The target is a DinB-like domain-containing protein from Bacillaceae.

Target sequence: MERTLSQFKSVGGYIQGLTSEEPHDELYEPIAEGKWSIREIVGHMHMWDRYLLEKMVPQMEDEARLPVFPDHDSFNRDAINGLEGLSVEEITDLFVKTRTKLVKALDGVDPDIRFTIGEGKRRFSPESFVKMFVKHDKHHVLQMEKKFEDDRNRRVRK

Starting binder: MTPKERYYRDLIARILAGMPKEEAIRIVEAILSLPEEEDPDSEASDLLDTAYAYVTLWDDFFKQ

In silico complex, binder last:
């Protein structure tokens, strides 16, 4: 659990470092046609962390049934719309702060409990729950890294 | 590589190659009805966690 939480926490500072090194305008461009921008991806990650912190982790106890994950399309749409007026810097700061609180909350959970989510049959530990979002983070970090690599290559050609 | 690791690697490869969402859900849920993995640090456990993340957060992985 300790290693998993350390990895989970480290993503905030890593993303903050990545975004600070890139031209500001490019952080607002969709990563591809019809996709989110870097700003929106970080905001999406923040809003999911906020949901975990507010709705799921407080209910973690042995043999609990946690709330079902929200409908992804409507949740993600509302999350993106809720970012209106916030800079990428403000959103990244919110993400780091929320992730720090979330890691602290998870560190306070008894690691030996088992719980289910919604109507699902899987008995999660706190660690297996966090690992799902570690993999989700990795997916989005790889999207960001590819966008930044493509952008740098485009700038060099010019 | 253990038989479980091989099976889960194949499952992940099939998901990434375009397995329908409902088929992926059925397979993962069938696996999860079996006894819990005893070693959470094993490669088999990590591969199962990956497959579970895909079916749970499908839209984030495959639509965005």
């Amino acid at each position: 659990m300790e290693r998993t939480l350390s990895q989970f926490k480290s993503v905030g500072g890593y993303i903050q470092g990545l975004t600070s090194e890139e031209p500001h305008d490019e952080l607002y461009e969709p990563i591809a046609e019809g996709k989110w921008s870097i700003r929106e991806i970080v905001g999406h990650m923040h809003m999911w962390d906020r949901y975990l912190l507010e709705k799921m982790v407080p209910q973690m106890e042995d043999e609990a049934r946690l709330p079902v994950f929200p409908d992804h399309d409507s949740f993600n749409r509302d999350a993106i719309n809720g970012l209106e007026g916030l800079s990428v810097e403000e959103i990244t700061d919110l993400f780091v702060k929320t992730r720090t609180k979330l890691v602290k909350a998870l560190d306070g959970v008894d690691p030996d409990i088992r719980f289910t989510i919604g109507e699902g049959k899987r008995r999660f530990s706190p660690e297996s729950f966090v690992k799902m979002f570690v993999k989700h983070d990795k997916h989005h970090v790889l999207q960001m890294e590819k966008k930044f690599e493509d952008d740098r290559n485009r700038r060099v050609r010019k | 590589m253990t038989p479980k690791e091989r099976y889960y690697r194949d499952l992940i490869a099939r998901i990434l190659a375009g397995m329908p969402k409902e088929e992926a859900i059925r397979i993962v849920e069938a696996i999860l009805s079996l006894p819990e993995e005893e070693d959470p640090d094993s490669e088999a456990s990590d591969l199962l966690d990956t497959a579970y993340a895909y079916v749970t957060l499908w839209d984030d992985f495959f639509k965005q």

All structures and binding outcomes here are computational predictions, not measurements.

## Step 1: D49L, A53S, K63R

Binder D49 forms a salt bridge with target R122, A53 rests against M132, and the K63 backbone hydrogen-bonds to K35, all from helix 3. Engineered into the starting design, these substitutions are predicted to loosen binding. The variant has no reliable placement on the target. Leucine cannot pair with R122 and serine is a more polar neighbor for methionine, so either could contribute.

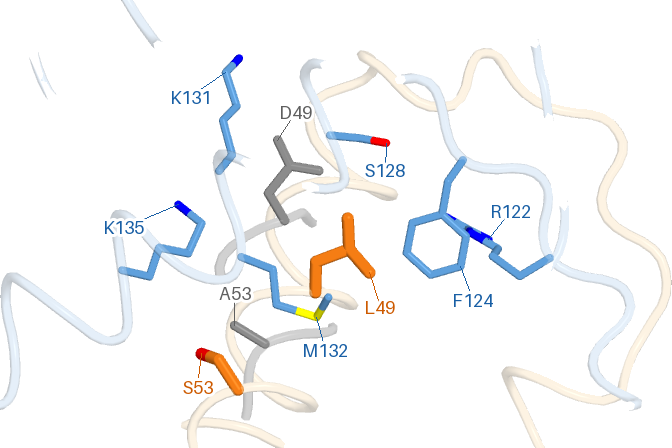
D49L and A53S near target R122 and M132, with old side chains gray, new ones orange and target residues blue. Each close-up shows one of several predicted models, with close polar atoms joined by dashes; the text follows the consensus of the predictions, so the two can differ.

## Step 2: T50L, L57N, F61V

Binder T50 hydrogen-bonds to target K135, L57 nestles among H72, F133 and H136, and F61 lies against K135, H136 and H139. In this model, the trio appears to leave the binder much worse at binding. No dependable pose emerges. Putting a polar amide among those rings while shrinking F61 probably weakens the central packing.

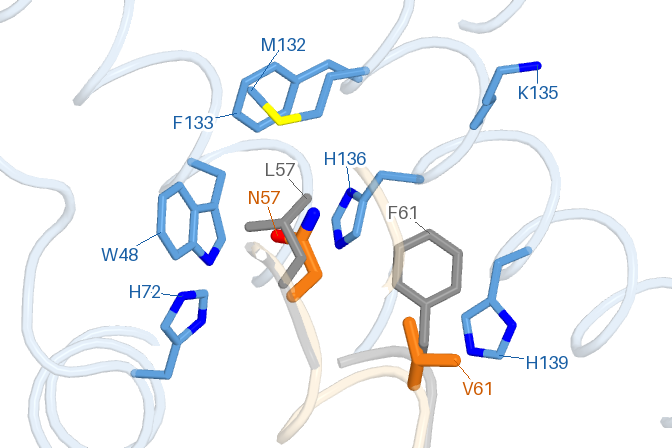
L57N and F61V with target H72, F133, H136 and H139.

## Step 3: T50D, D60Y, F61Y

Alongside T50 and F61, this step changes binder D60, which hydrogen-bonds to target H44, N76 and H136. Against the baseline, still the starting design, the predicted advantage goes to the baseline. The variant's placement is uncertain. A bulky tyrosine is unlikely to reproduce the compact polar network of D60, though the other substitutions may also matter.

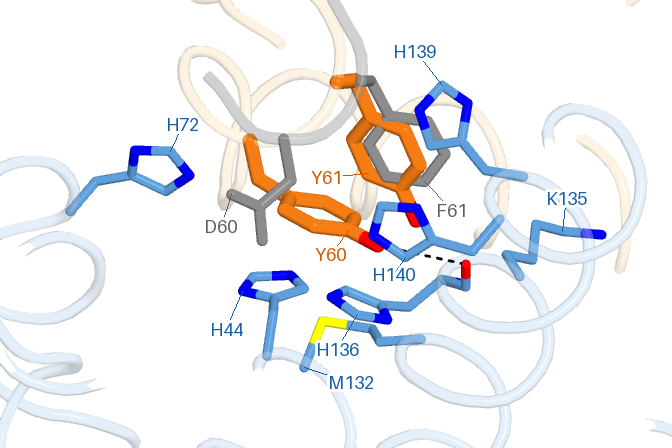
D60Y and F61Y with target H44, H136 and H139.

## Step 4: Y52K, Q64M

Binder Y52 contacts target R122, F124 and M132, while the terminal Q64 touches W36 and makes a backbone hydrogen bond to Q143. Built into the baseline, the pair is predicted to preserve binding, and is not kept. K52 retains only R122, while M64 lies against target W36 and H44 and makes a backbone hydrogen bond to K35. Either the tyrosine is dispensable or the methionine compensates.

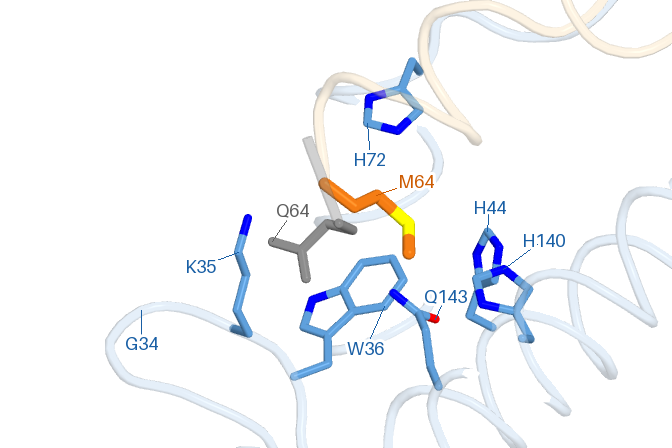
Q64M beside target K35, W36 and H44.

## Step 5: L57S, D60L

Binder L57 supplies nonpolar contact with target H72, F133 and H136, and D60 supplies hydrogen bonds to H44, N76 and H136. The model suggests this pair leaves the binder far worse at binding, with no trustworthy pose. The likely problem is reversed chemistry: a small hydroxyl where the target offers ring faces, and a hydrocarbon where it offers hydrogen bonds.

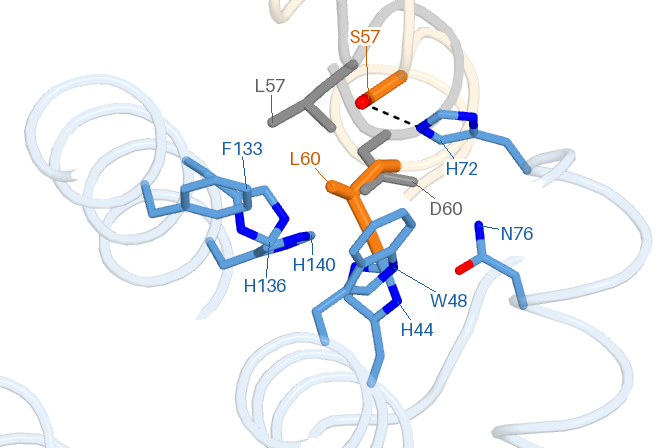
L57S and D60L among target H44, N76, F133 and H136.

## Step 6: Y52D, L57Q

Binder Y52 covers target F124 and M132, and L57 meets the neighboring patch around F133. Compared with the baseline, predicted binding favors the baseline by a wide margin. The variant cannot be placed reliably. Both patches now face polar groups, which probably cost more to strip of water than they gain in contact.

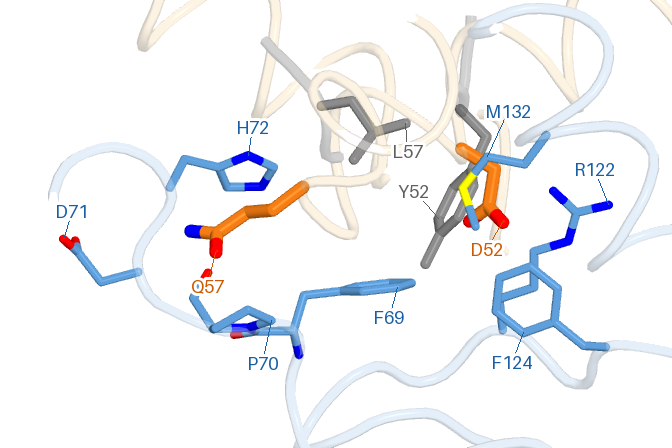
Y52D and L57Q with target F69, H72, F124 and M132.

## Step 7: L16E, K21R

Binder L16 in helix 1 and K21 in helix 2 have no consistent contact with the target. Introduced into the baseline, these substitutions are predicted to tighten binding, and the variant becomes the new baseline. E16 and R21 make no lasting contact either, so the interface does not explain the gain. An effect on the binder's own fold or charge is possible.

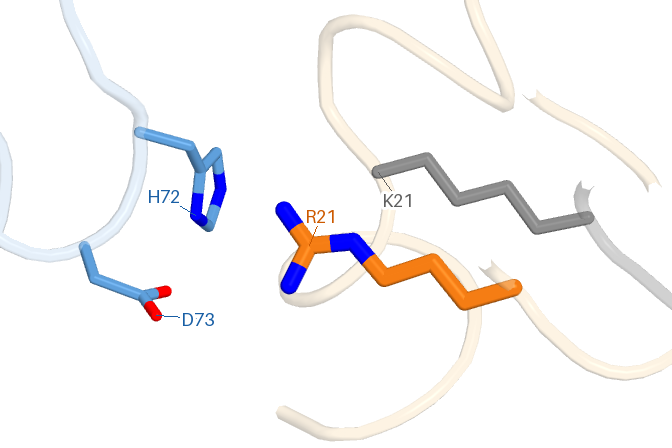
K21R, shown with target H72 and D73.

## Step 8: L32Q, D41R, S45Q

Binder L32 leans on target R122 and shares a backbone hydrogen bond with K121. Loop residue D41 hydrogen-bonds to S125 near the like-charged E127, and S45 grazes R122. In this model, the variant appears no better or worse at binding, so the baseline stays. Q32 only brushes R122, Q45 has no steady partner, and R41 lies against target R3, again a like charge. New helix 3 contacts with target K131 and K135 may offset the losses.

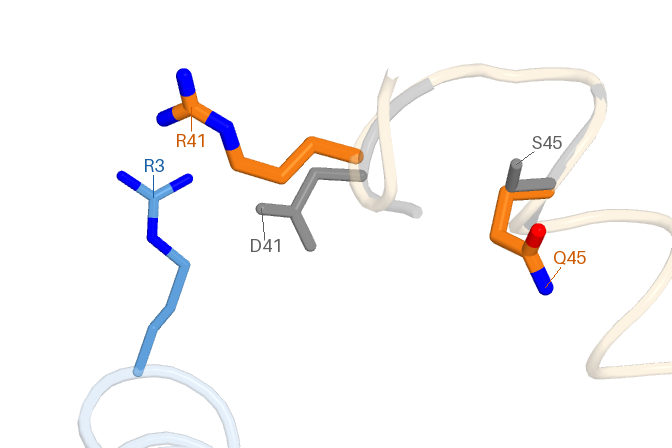
D41R and S45Q, shown with target R3.

## Step 9: E36R, D49H, L57D

Binder E36 lightly touches target R123, D49 pairs with R122, and L57 sits against W48, F133 and H136. Variant versus baseline: a large predicted advantage to the baseline. No convincing pose is found. A carboxylate among aromatic rings is a likely liability, as is removing acids from beside the target's arginines.

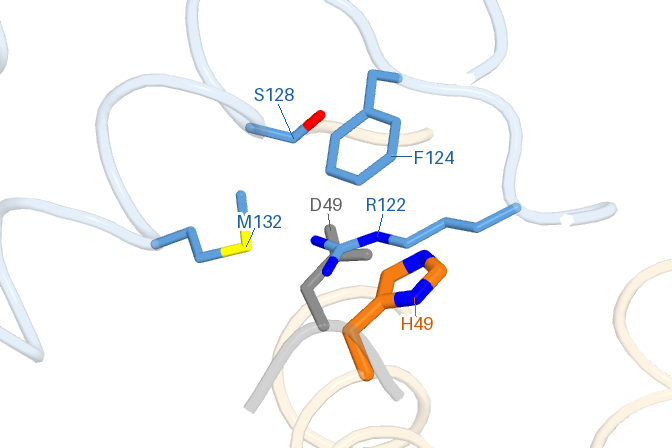
D49H near target R122, F124 and S128.

## Step 10: L48V, F61Q

Binder L48 just reaches target R122, while F61 lies against K135, H136 and H139. Placed in the baseline, the pair is predicted to weaken binding. V48 keeps its marginal contact, but Q61 only skims target K35, H139 and Q143, and binder D60 loses its bonds to H136 and H139. This suggests that the phenyl ring also helps seat its neighbor.

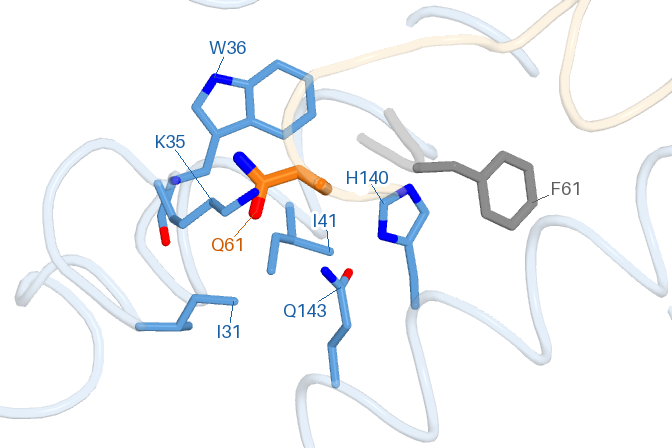
F61Q near target K35, W36 and Q143.

## Step 11: R21K, S45G, D49Q

Binder R21 has no steady target contact, S45 grazes target R122, and D49 forms a salt bridge with it. In this model, these substitutions appear to make the binder far better at binding, and all are carried forward. The G45 backbone hydrogen-bonds to R122. Q49 bonds to R122 and the S128 backbone and rests against F124. Binder E37 and D46 also gain salt bridges to target R123 and K131. Removing the serine side chain may let this region settle closer, but no substitution is isolated.

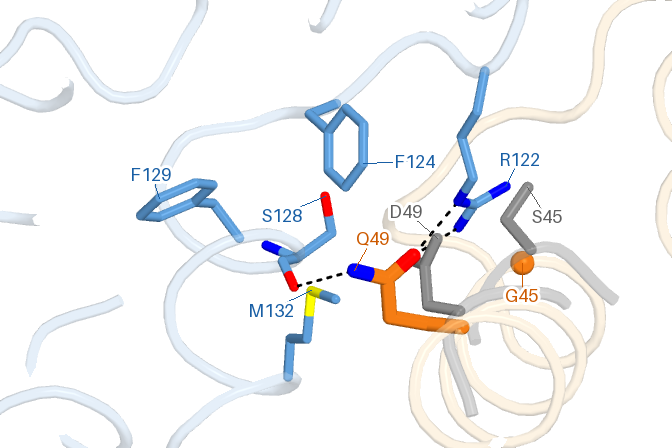
S45G and D49Q with target R122, F124 and S128.

## Step 12: Y52E, L57T

Binder Y52 contacts target R122, F124 and M132, and L57 contacts W48, H72, M132 and H136. Set against the baseline, the variant is at a large predicted disadvantage. Its position on the target is unresolved. Threonine is probably too short and polar to stand in for leucine, and glutamate is a poor match for F124 and M132.

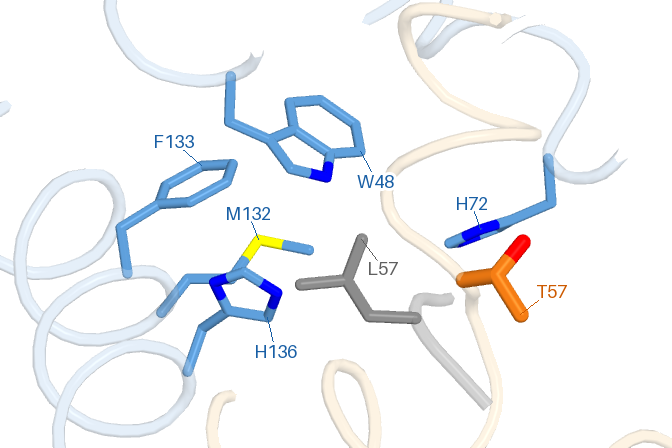
L57T among target W48, H72, F133 and H136.

## Step 13: Q49N, T56F

Binder Q49 touches target R122, F124 and S128, while T56 sits against F69 and M132. Engineered into the baseline, these substitutions are expected to loosen binding. The shorter N49 keeps the hydrogen bonds but loses F124. F56 keeps F69 but loses M132, as does binder L57. Thinner packing is the likely cost, despite the added ring.

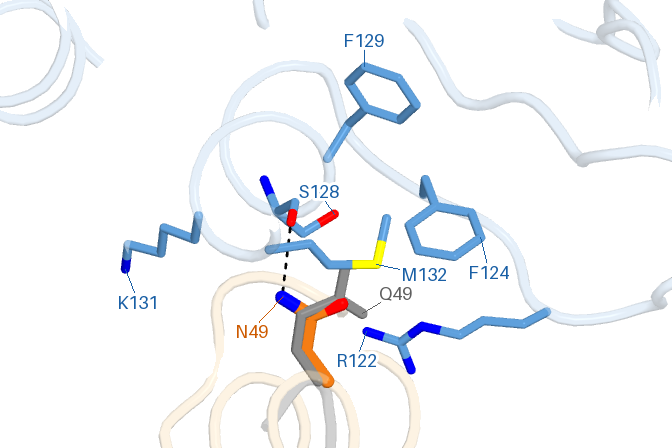
Q49N near target R122, F124 and S128.

## Step 14: K21R, E29K, Q49D

Binder K21 and E29, in helix 2, have no steady partners on the target, while Q49 hydrogen-bonds to target R122 and S128. The model indicates that this set leaves the binder better at binding, and it becomes the baseline. R21 and K29 remain without stable contacts. D49 restores the R122 salt bridge while keeping F124, and binder E38 and P40 gain contacts with R122 and F124, although G45 loses its hydrogen bond.

With positions 21 and 49 reverted, this design differs from that of step 7 only by S45G and E29K. Together they account for the net predicted gain, which does not require Q49.

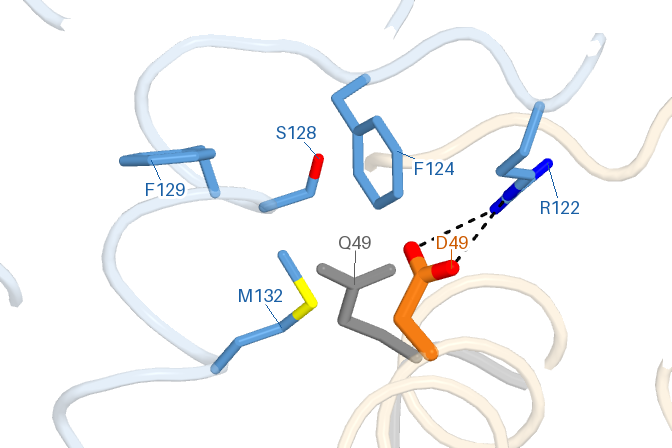
Q49D with target R122, F124 and S128.

## Step 15: L32V, P40E, K63R

Binder L32 touches target R122, loop residue P40 rests against R114, F124 and S125, and the K63 backbone bonds to K35. Variant versus baseline: predicted binding strongly favors the baseline. V32 and R63 keep those contacts. E40 gains a salt bridge to R114 but gives up F124 and S125, while binder E37 and D41 lose their salt bridges. Proline's rigidity may be what keeps this loop in register.

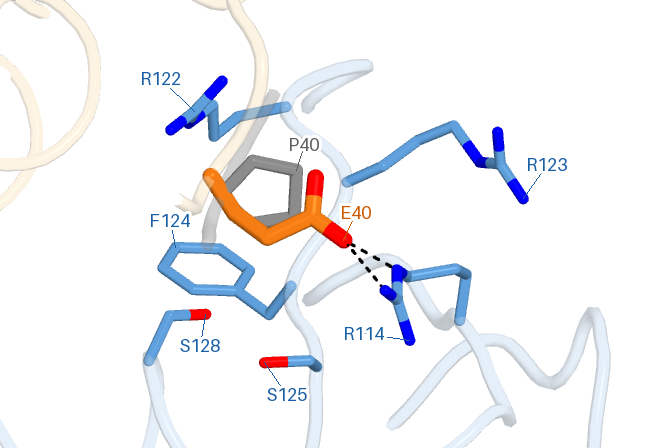
P40E near target R114, F124 and S125.

## Step 16: D39A, D41N, L57I

Binder D39 brushes target R114 and R122, D41 pairs with R114, and L57 fits among W48, H72, F133 and H136. Added to the baseline, these substitutions are predicted to loosen binding sharply. A39 only grazes R122, and N41 trades the salt bridge for hydrogen bonds to S125, S128 and K131. I57 loses target W48 and picks up F69, while binder D60 loses H44. Both the missing loop charges and isoleucine's different branching could be responsible.

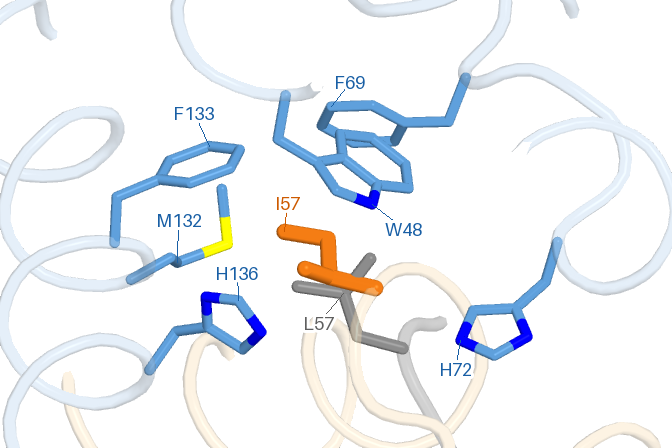
L57I among target W48, F69, F133 and H136.

## Step 17: D46P, Y52W, F61I

Binder D46 forms a salt bridge with target K135, Y52 covers F124 and M132, and F61 lies along K135, H136 and H139. In this model, the variant appears much worse at binding, and no credible pose results. Proline removes the charge and may distort helix 3, so the two hydrophobic swaps cannot be judged separately.

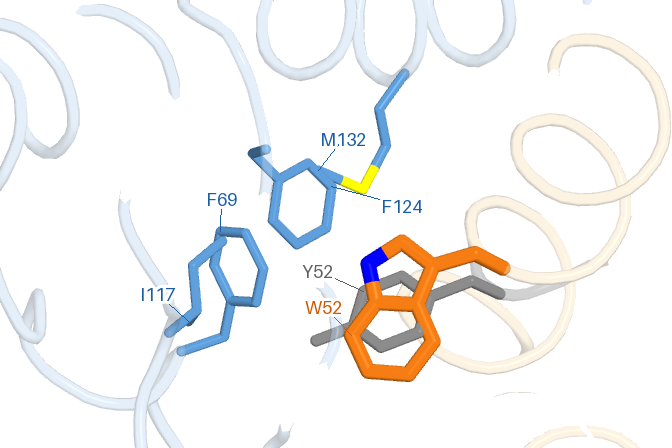
Y52W near target F69, I117, F124 and M132.

## Step 18: E37I, L48A

Binder loop residue E37 forms a salt bridge with target R123, and L48 has only glancing contact with R122. Against the baseline, the predicted advantage lies heavily with the baseline. I37 has no steady partner, binder E38 loses its bond to R122, and A48 remains marginal. The lost ion pair is a plausible cause, though trimming L48 could also weaken the binder's fold.

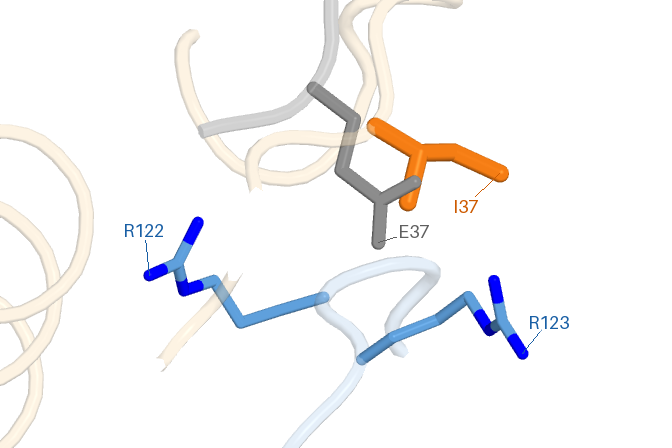
E37I beside target R122 and R123.

## Step 19: E37F, E38D, F61S

Binder E37 pairs with target R123, the E38 backbone bonds to R122, and F61 contacts K135, H136 and H139. Built into the baseline, these substitutions are predicted to weaken binding greatly. The binder shifts on the target. D38 keeps its backbone bond, but F37 merely skims K121 and R122, S61 moves to target W36 and Q143, and binder D60 loses H44. Anchors at both ends of the interface seem to have slipped.

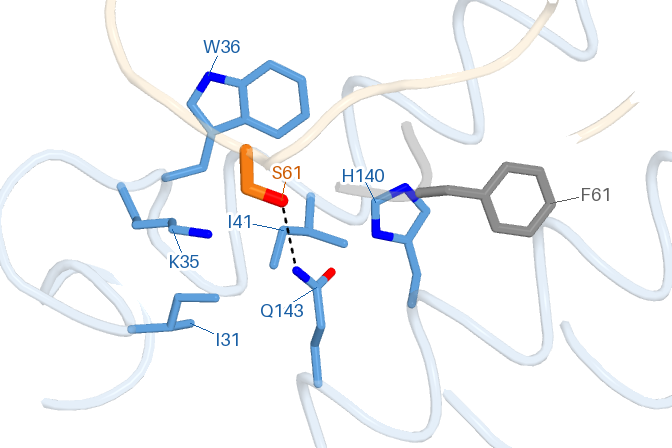
F61S near target K35, W36 and Q143.

## What the target wants

The best design is that of step 14, carrying L16E, K21R, E29K and S45G. It is predicted to bind far better than the start, with a confidently modelled interface.

Final binder: MTPKERYYRDLIARIEAGMPREEAIRIVKAILSLPEEEDPDSEAGDLLDTAYAYVTLWDDFFKQ

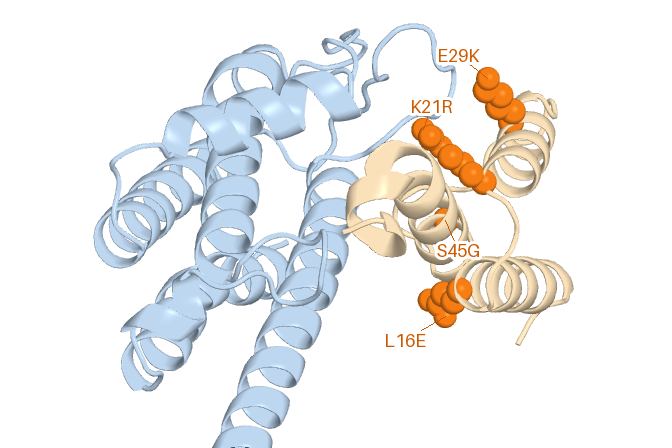
The final complex, with the target pale blue, the binder pale orange and side chains that differ from the start as orange spheres.

The predictions favor keeping the core of binder helix 3: leucine at 57 against target W48, H72, F133 and H136, aspartate at 60 for hydrogen bonds to H44, W48, N76 and H136, and phenylalanine at 61 against K135, H136 and H139. Every variant altering one of these fares worse, though always with other substitutions present. Binder A53 and T56 add compact contacts with target M132 and F69. Y52 covers F124 and M132, although lysine is tolerated there alongside Q64M.

Around that core, the predictions favor acids facing the target's basic residues: binder E37 with R123, D41 with R114, D46 with K135, and D49 with R122, where glutamine also serves. Proline at 40 and glycine at 45 appear to suit the approach to target R114, R122 and F124. Binder E16, R21 and K29 accompany the predicted gains, but contacts do not explain why.

The predictions argue against polar or beta-branched residues at 57, bulky replacements for D60, smaller side chains at 61 and hydrophobic ones at 37.